Client: The target is the Nudix hydrolase domain-containing protein from Corynebacterium.
Its sequence: MVTTGDGWAIGVDGSRRWGTLGAAGLFLCAPAEDSAEPVVLMQHRAWWTNRGDTWALPGGAIDHGESPEQGAMRETQEETGIDPADVTVLDTLVTSRVELDHVLRREAVLPEEEHLLDPVRAMIERDGDVRQALQEQPIHHPEHGGRAVFGLGAKFWWEVLDETVTEWRYSTVIARAEHPLDFILTEESTDLRWQPLSQLEELNLMPEFRATLPEVRQRVAWLWG
The starting binder, a minibinder: MDEKRKRKIKLAKELMEEMMEYFEDYGDPEDAKDFKNLFKYFKENPDKAIFSKRFEKQLKQHVFLAEFEFGVDFSDEFDEIYNN

A model of the two together, with the target as the first chain:
Amino acid sequence: MVTTGDGWAIGVDGSRRWGTLGAAGLFLCAPAEDSAEPVVLMQHRAWWTNRGDTWALPGGAIDHGESPEQGAMRETQEETGIDPADVTVLDTLVTSRVELDHVLRREAVLPEEEHLLDPVRAMIERDGDVRQALQEQPIHHPEHGGRAVFGLGAKFWWEVLDETVTEWRYSTVIARAEHPLDFILTEESTDLRWQPLSQLEELNLMPEFRATLPEVRQRVAWLWG
Amino acid sequence: MDEKRKRKIKLAKELMEEMMEYFEDYGDPEDAKDFKNLFKYFKENPDKAIFSKRFEKQLKQHVFLAEFEFGVDFSDEFDEIYNN
């Protein structure tokens, strides 16, 4: 879809994040009948998905023209069937930030371009360390400016960067329903659960989500009073 | 199963077989494992997989990854499956 935020964002540490415009998830709380603490909607991801068999928030990549709140709600409705009309957004936190080396594309080095790599190839033959050679002898394509990188298949590629995008962000959208809502399980969500806020770590949580809990719980406690 | 569904399943199978070769030969182990799991799900449940939005999203992520990591553009094949 031409309006989607689909695509990989590449961190300066080499890590990958899905969503060229960032991502958002819905931290949906509801009151519990027998406790003062809220319950939180948690989603078990199917084994066949990336990082499957873990629990996380409903959510995904933010699309063009969407706020993080809109993206979180859209993905949650798609994944759970929950009607946005039953959900009230209270606050939004940026809970993960990744400094980007934002790669727009990689292009094969053409046969007529191989000579541009001669200085690096000589260093590799001498020292055997391709990463060090590229650090010491940076090579950029004369027209589009892409940098030479050594990739899979033991080949060189041109890596074109978007220097205008410097940070990927994940937004945790804190929201409330007046009671635990009904949902529809799909093949994409093998389980959905209203889990007590204090007991979230009893689930096998996606590590990136687990890391956000101290901050998110503090904000939820403040919002719920 | 109608002829349109059979066609989509055939195209997806052909695409994923070719992609699997790249992930096995050139992908890091975690990427290869993720793609293998996706392909296994498809092989066991082809009709369910082809109509699953989550499966479509996961396959798209791997198509983009193949472009970034291997320099191989599978987007036309992907679009033939989902945009026809």

Consultant: Every structure and every outcome here is computed, not measured, so read each statement about binding as a prediction from a model.

Client: The first candidate pairs two changes in helix 4 of the binder, R54I and K60Y. Arg54 lies against target Trp48, Thr49 and Glu188, forms a salt bridge with target Glu79, and sits near the like charge of target Arg45. Lys60 forms a salt bridge with target Asp6. True or false: the pair strengthens binding to the target.

Consultant: False; predicted binding is essentially unchanged, so the starting design remains the best design so far. Ile54 now rests on target Trp48, Glu187 and Glu188, and Tyr60 still touches Asp6. Both salt bridges are gone, as are the hydrogen bonds from the binder's Ser52 and Lys53 to Glu188. Perhaps the new nonpolar contact offsets the lost charge pairing.

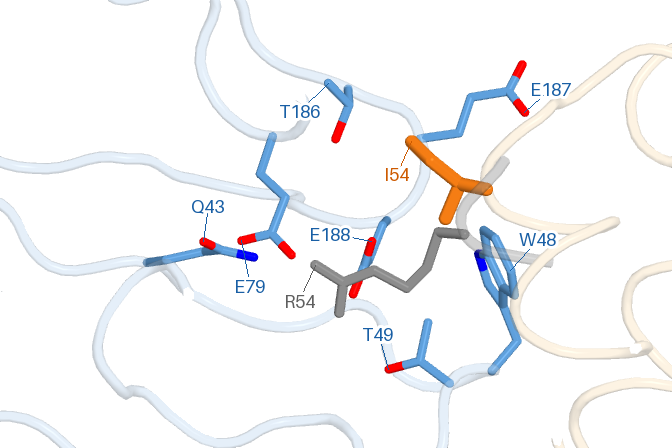
Close-up of R54I, with the old side chain in gray, the new one in orange, and target residues including Trp48, Glu187 and Glu188 in blue. Dashes in these pictures mark polar contacts in a single prediction; the description keeps to bonds found in a majority of the models.

Client: Next is Q61W, also in helix 4. Gln61 touches target Trp18, hydrogen-bonds to target Asn50, and its backbone hydrogen-bonds to target Trp8. Would you label this variant gain, loss or neutral for binding?

Consultant: Loss, by prediction; the best design so far is still the starting one. Trp61 does reach target Trp8, Trp18 and Asn50, but the hydrogen bonds to Trp8 and Asn50 disappear, and the binder's His62 loses its own bond to Asn50. A likely reason is bulk: so large a side chain may not fit without disturbing its neighbors.

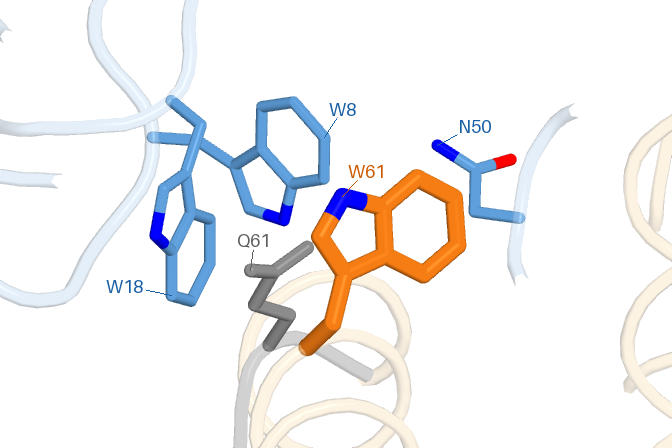
Close-up of Q61W, with target residues Trp8, Trp18 and Asn50.

Client: Then F68I, further along helix 4, where Phe68 lies against target Arg105. I'm tempted to drop it from the panel. Would that mean missing a better binder?

Consultant: Yes, keep it; it is predicted to bind better, and Ile68 is carried forward in the best design so far. Ile68 now contacts target Trp8 instead of Arg105, while the binder's Leu65 gives up its own contact with Trp8. The gain may come from placing a compact nonpolar side chain against a nonpolar partner.

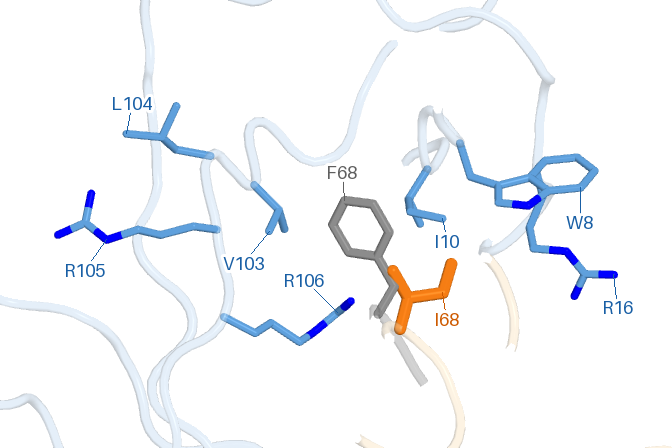
Close-up of F68I, with target residues including Trp8, Ile10 and Arg105.

Client: Building on that, a candidate combines R54V and L65I. Arg54 has the same contacts as in the starting design, including the salt bridge with target Glu79 and the nearby Arg45. Leu65 touches target Arg16. Is the pair likely to make the binder stickier toward the target?

Consultant: No, stickiness is predicted to be about the same, so the best design so far doesn't change. Val54 sits on target Trp48, Glu187 and Glu188, and Ile65 touches Trp8 as well as Arg16. On the other side of the ledger, the binder's Lys57 loses its salt bridges with target Glu75 and Glu78. New nonpolar contacts and lost charge pairs may roughly cancel.

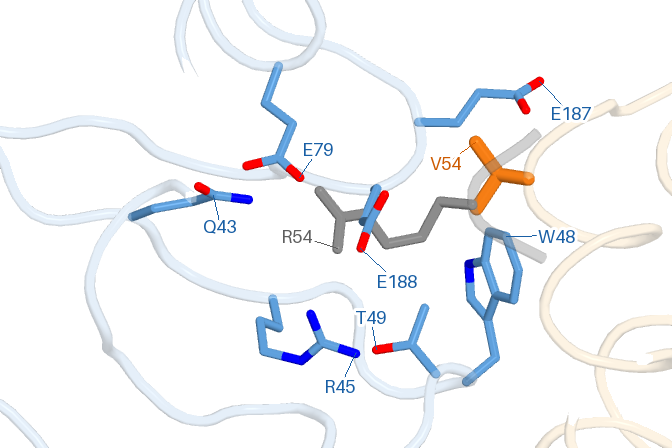
Close-up of R54V, with target residues including Trp48, Glu187 and Glu188.

Client: The next candidate makes three changes: Y26N, R54V and F64D. Tyr26, in helix 1, has no steady target contact at this stage. Arg54 is as before. Phe64, in helix 4, covers target Asp6, Gly7 and Trp18. True or false: together they strengthen binding.

Consultant: True; binding is predicted to improve, and all three changes join the best design so far. Asn26 still has no steady contact, Val54 lies on target Trp48, Glu187 and Glu188, and Asp64 makes only marginal contact with Trp8. Elsewhere in the binder, Asp34 gains a hydrogen bond to the backbone of target Arg51, Leu65 reaches Trp8, and Ile68 reaches Ile10. Nothing separates the three changes, so none can claim the credit. The contacts don't explain why losing Phe64's coverage is tolerated.

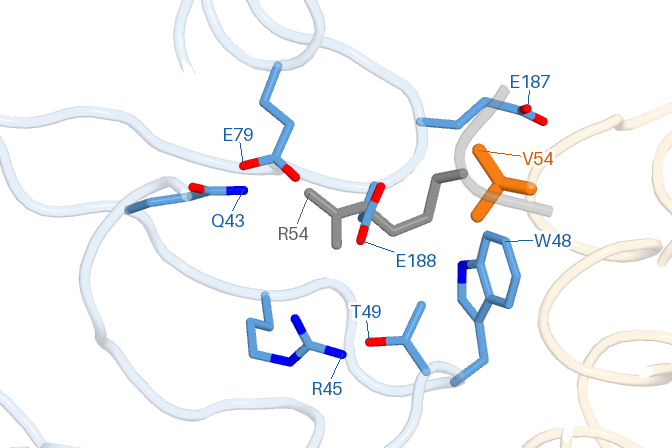
Close-up of R54V, made alongside Y26N and F64D, with target residues including Trp48, Glu187 and Glu188.

Client: Now E30Q, in helix 2, where Glu30 has no steady contact with the target. Gain, loss or neutral?

Consultant: Neutral, according to the model, and the best design so far stands. Gln30 does settle against target Arg51, but it is uncharged, so it cannot form a salt bridge there. One added touch of this kind may simply be worth little.

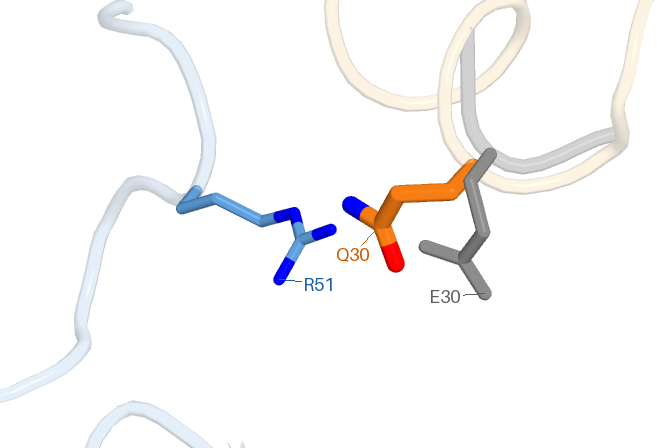
Close-up of E30Q, with target residue Arg51.

Client: Back to position 61 with Q61E. Gln61 still touches target Trp18, bonds to Asn50, and uses its backbone to bond to Trp8. I'm tempted to drop this one. Would I miss a better binder?

Consultant: No, it is expected to bind about the same, and Gln61 stays in the best design so far. Glu61 keeps every one of those contacts. Glu and Gln are similar in size, which probably explains the tie; the added negative charge finds no positive partner among the residues it touches.

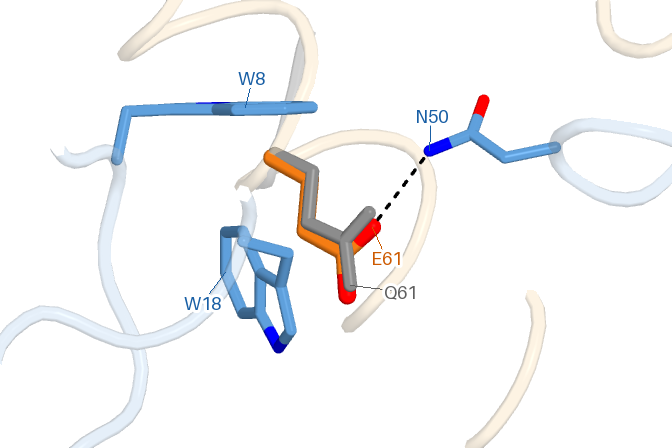
Close-up of Q61E, with target residues Trp8, Trp18 and Asn50.

Client: This candidate combines E30Q with Q58E. Glu30 has no steady target contact; Gln58, in helix 4, touches target Thr49 and hydrogen-bonds to the backbone of Asn50. Is the binder likely to get stickier?

Consultant: Probably not; the model sees no real change, and the best design so far is kept. Gln30 again touches target Arg51, and Glu58 retains both of Gln58's contacts. The similar size of Glu and Gln, and the ability of both to hydrogen-bond, fits that result.

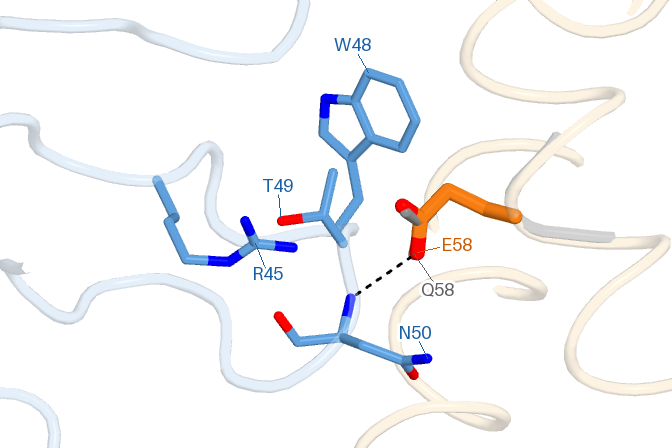
Close-up of Q58E, with target residues including Thr49 and Asn50.

Client: Q61A trims position 61 almost to nothing. It starts from the same Gln61 contacts with target Trp8, Trp18 and Asn50. True or false: it strengthens binding.

Consultant: False; predicted binding is about level, so Gln61 remains. Ala61 keeps the backbone hydrogen bond to target Trp8 and some contact with Trp18, but loses the bond to Asn50. That suggests the side chain's hydrogen bond to Asn50 contributes little in the model.

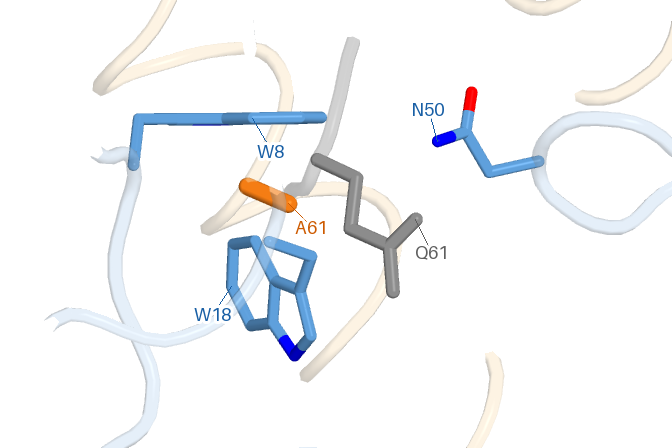
Close-up of Q61A, with target residues Trp8, Trp18 and Asn50.

Client: L65V comes next. Leu65, in helix 4, now lies against target Trp8 and Arg16. How would you label it?

Consultant: Neutral, as a prediction, with no update to the best design so far. Val65 touches the same two target residues, though the binder's Glu69 no longer lies against Arg16. Valine is slightly smaller but just as nonpolar, which may be all this spot asks for.

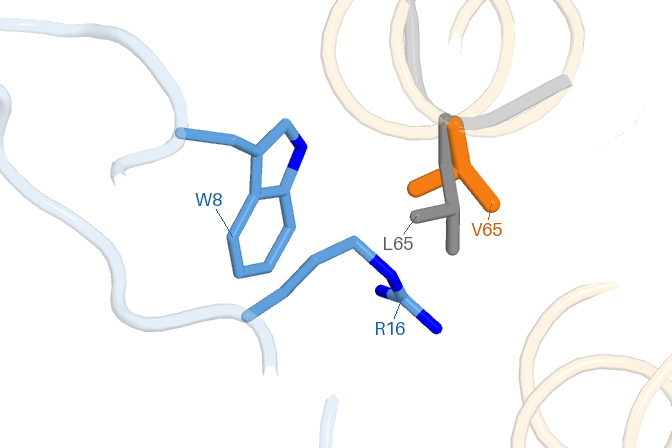
Close-up of L65V, with target residues Trp8 and Arg16.

Client: And L65I, at the same position with the same starting contacts? If I dropped it, would I lose a better binder?

Consultant: No, it is modelled as binding about equally well, so Leu65 stays. Ile65 also meets target Trp8 and Arg16. Leucine and isoleucine have the same size and polarity, so a tie is unsurprising.

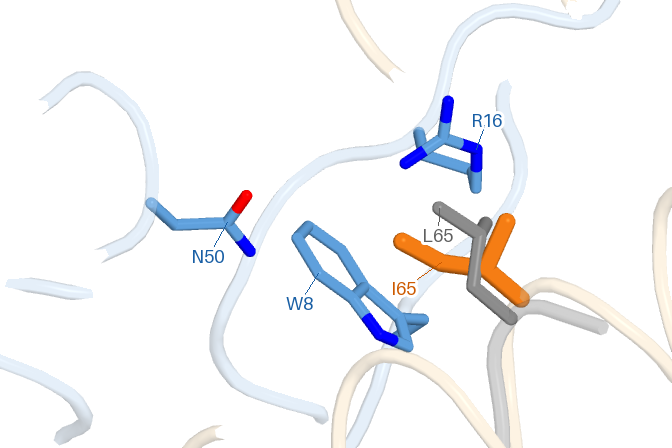
Close-up of L65I, with target residues Trp8, Arg16 and Asn50.

Client: E44Q is in helix 2, where Glu44 only grazes target Trp47. Is it likely to make the binder stickier?

Consultant: Unlikely; predicted binding holds steady, as does the best design so far. Gln44 grazes Trp47 just as lightly, while the binder's Glu30 picks up contact with target Arg51. A side chain this loosely engaged probably has little influence, charged or not.

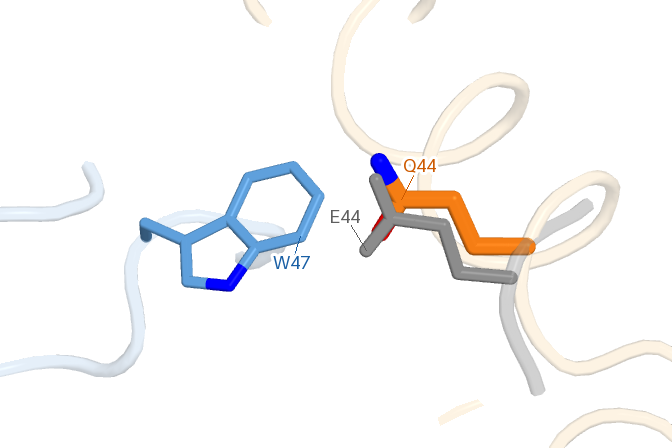
Close-up of E44Q, with target residue Trp47.

Client: Now three changes together: N26Y, V54R and I68F. Asn26 has no steady target contact, Val54 lies on target Trp48, Glu187 and Glu188, and Ile68 lies on Trp8 and Ile10. True or false: binding improves.

Consultant: False; binding is predicted to become far weaker, and the best design so far keeps Asn26, Val54 and Ile68. Tyr26 finds no steady contact. Arg54 touches Trp48, Thr49 and Glu188 but again sits near the like charge of target Arg45, without recovering a salt bridge to Glu79. Phe68 shifts to Ile10, Arg16 and Arg106, leaving Trp8. The repulsion at 54 and the lost Trp8 contact at 68 may both matter, but the candidate doesn't separate them.

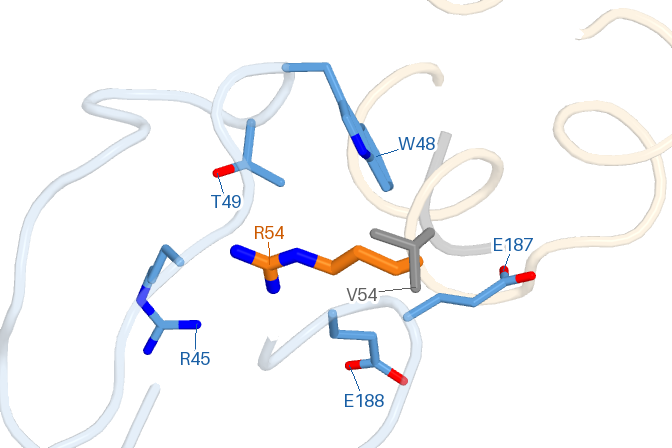
Close-up of V54R, with target residues including Arg45, Trp48 and Glu188.

Client: Next, Q58E with E69D, both in helix 4. Gln58 touches target Thr49 and bonds to the backbone of Asn50; Glu69 forms a salt bridge with target Arg16 and lies against it. Gain, loss or neutral?

Consultant: Neutral in the predictions; neither change is carried forward. Glu58 keeps its contacts, and Asp69 keeps the salt bridge but not the broader contact. The binder's Gln61 and His62 both lose hydrogen bonds to Asn50. Preserving the negative charge opposite Arg16 may be what holds binding level.

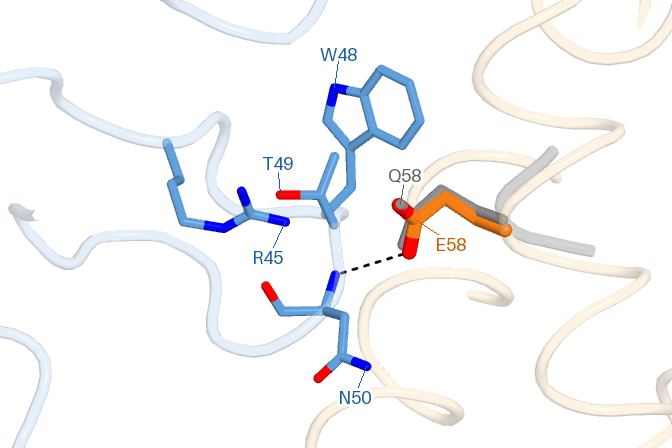
Close-up of Q58E, with target residues including Thr49 and Asn50.

Client: Then Q61M with E69D. Gln61 has its usual contacts with target Trp8, Trp18 and Asn50, and Glu69 its salt bridge with Arg16. I'm tempted to drop the pair. Would that be a mistake?

Consultant: Yes, keep it; the pair is predicted to bind better, and both changes enter the best design so far. Met61 retains the backbone hydrogen bond to target Trp8 and now lies against Trp8, Trp18 and Asn50. Asp69 holds its salt bridge. In helix 2 of the binder, Asp31 gains a salt bridge with target Arg51 and Asp34 a hydrogen bond to Asn50. Methionine's nonpolar side chain suits the two tryptophans, though its effect was never isolated from E69D.

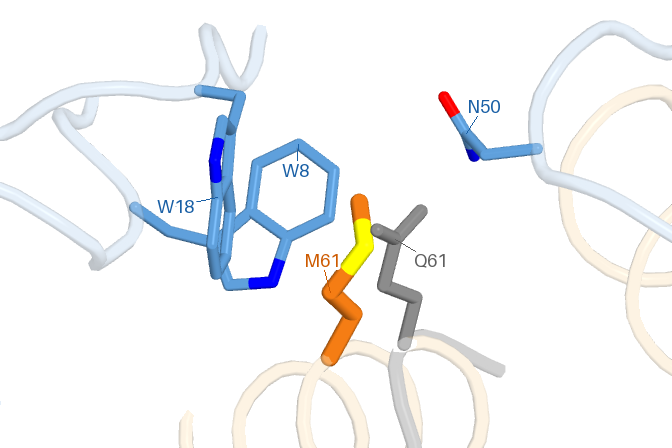
Close-up of Q61M, with target residues Trp8, Trp18 and Asn50.

Client: Y41S, in helix 2: Tyr41 lies against target Trp47 and Trp48. Is serine there likely to make the binder stickier?

Consultant: No, likely less sticky, according to the model, so Tyr41 stays. Ser41 still touches both tryptophans, and the binder's Glu44 adds contact with Trp47. The probable reason is that serine is small and polar, and offers far less surface than an aromatic ring.

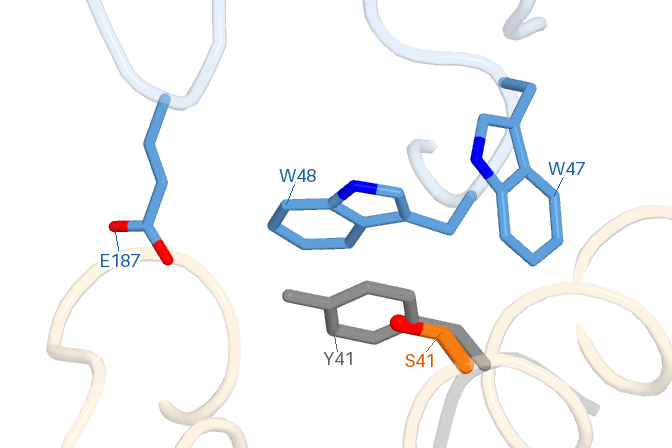
Close-up of Y41S, with target residues Trp47, Trp48 and Glu187.

Client: So which design finishes as the best overall?

Consultant: The one carrying Y26N, R54V, Q61M, F64D, F68I and E69D, predicted to bind far better than the starting design.
Final sequence: MDEKRKRKIKLAKELMEEMMEYFEDNGDPEDAKDFKNLFKYFKENPDKAIFSKVFEKQLKMHVDLAEIDFGVDFSDEFDEIYNN

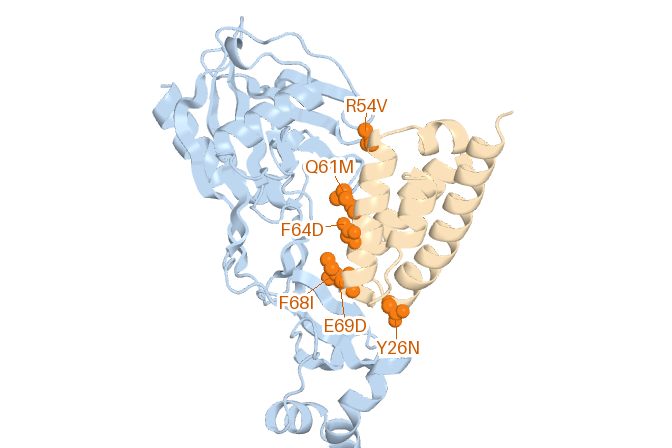
The whole final complex, with the target in pale blue, the binder in pale orange, and the side chains that differ from the start as orange spheres.

Client: What does this target want from a binder?

Consultant: The predictions favor nonpolar side chains in helix 4 facing target Trp8, Ile10 and Trp48. At 68, isoleucine beats phenylalanine when tested alone. At 65, leucine, isoleucine and valine serve about equally. At 54, valine belongs to the best design, but its share is uncertain: it brought no gain alongside L65I, and the large loss on restoring arginine came with two other changes.

Position 61 wants a side chain that lies along Trp8 and Trp18 without crowding them. Methionine appears in the best design, though only tested with E69D; glutamine, glutamate and alanine are interchangeable, and tryptophan is too much. In helix 2, keep an aromatic residue at 41 against Trp47 and Trp48.

For charge, keep an acid at 69 opposite target Arg16; aspartate and glutamate both form that salt bridge. Asp31 and Asp34 pair with Arg51 in the final model, though neither was varied. Avoid expecting much from swaps between Glu and Gln at 30, 44 or 58, and be wary of a positive charge at 54, near target Arg45.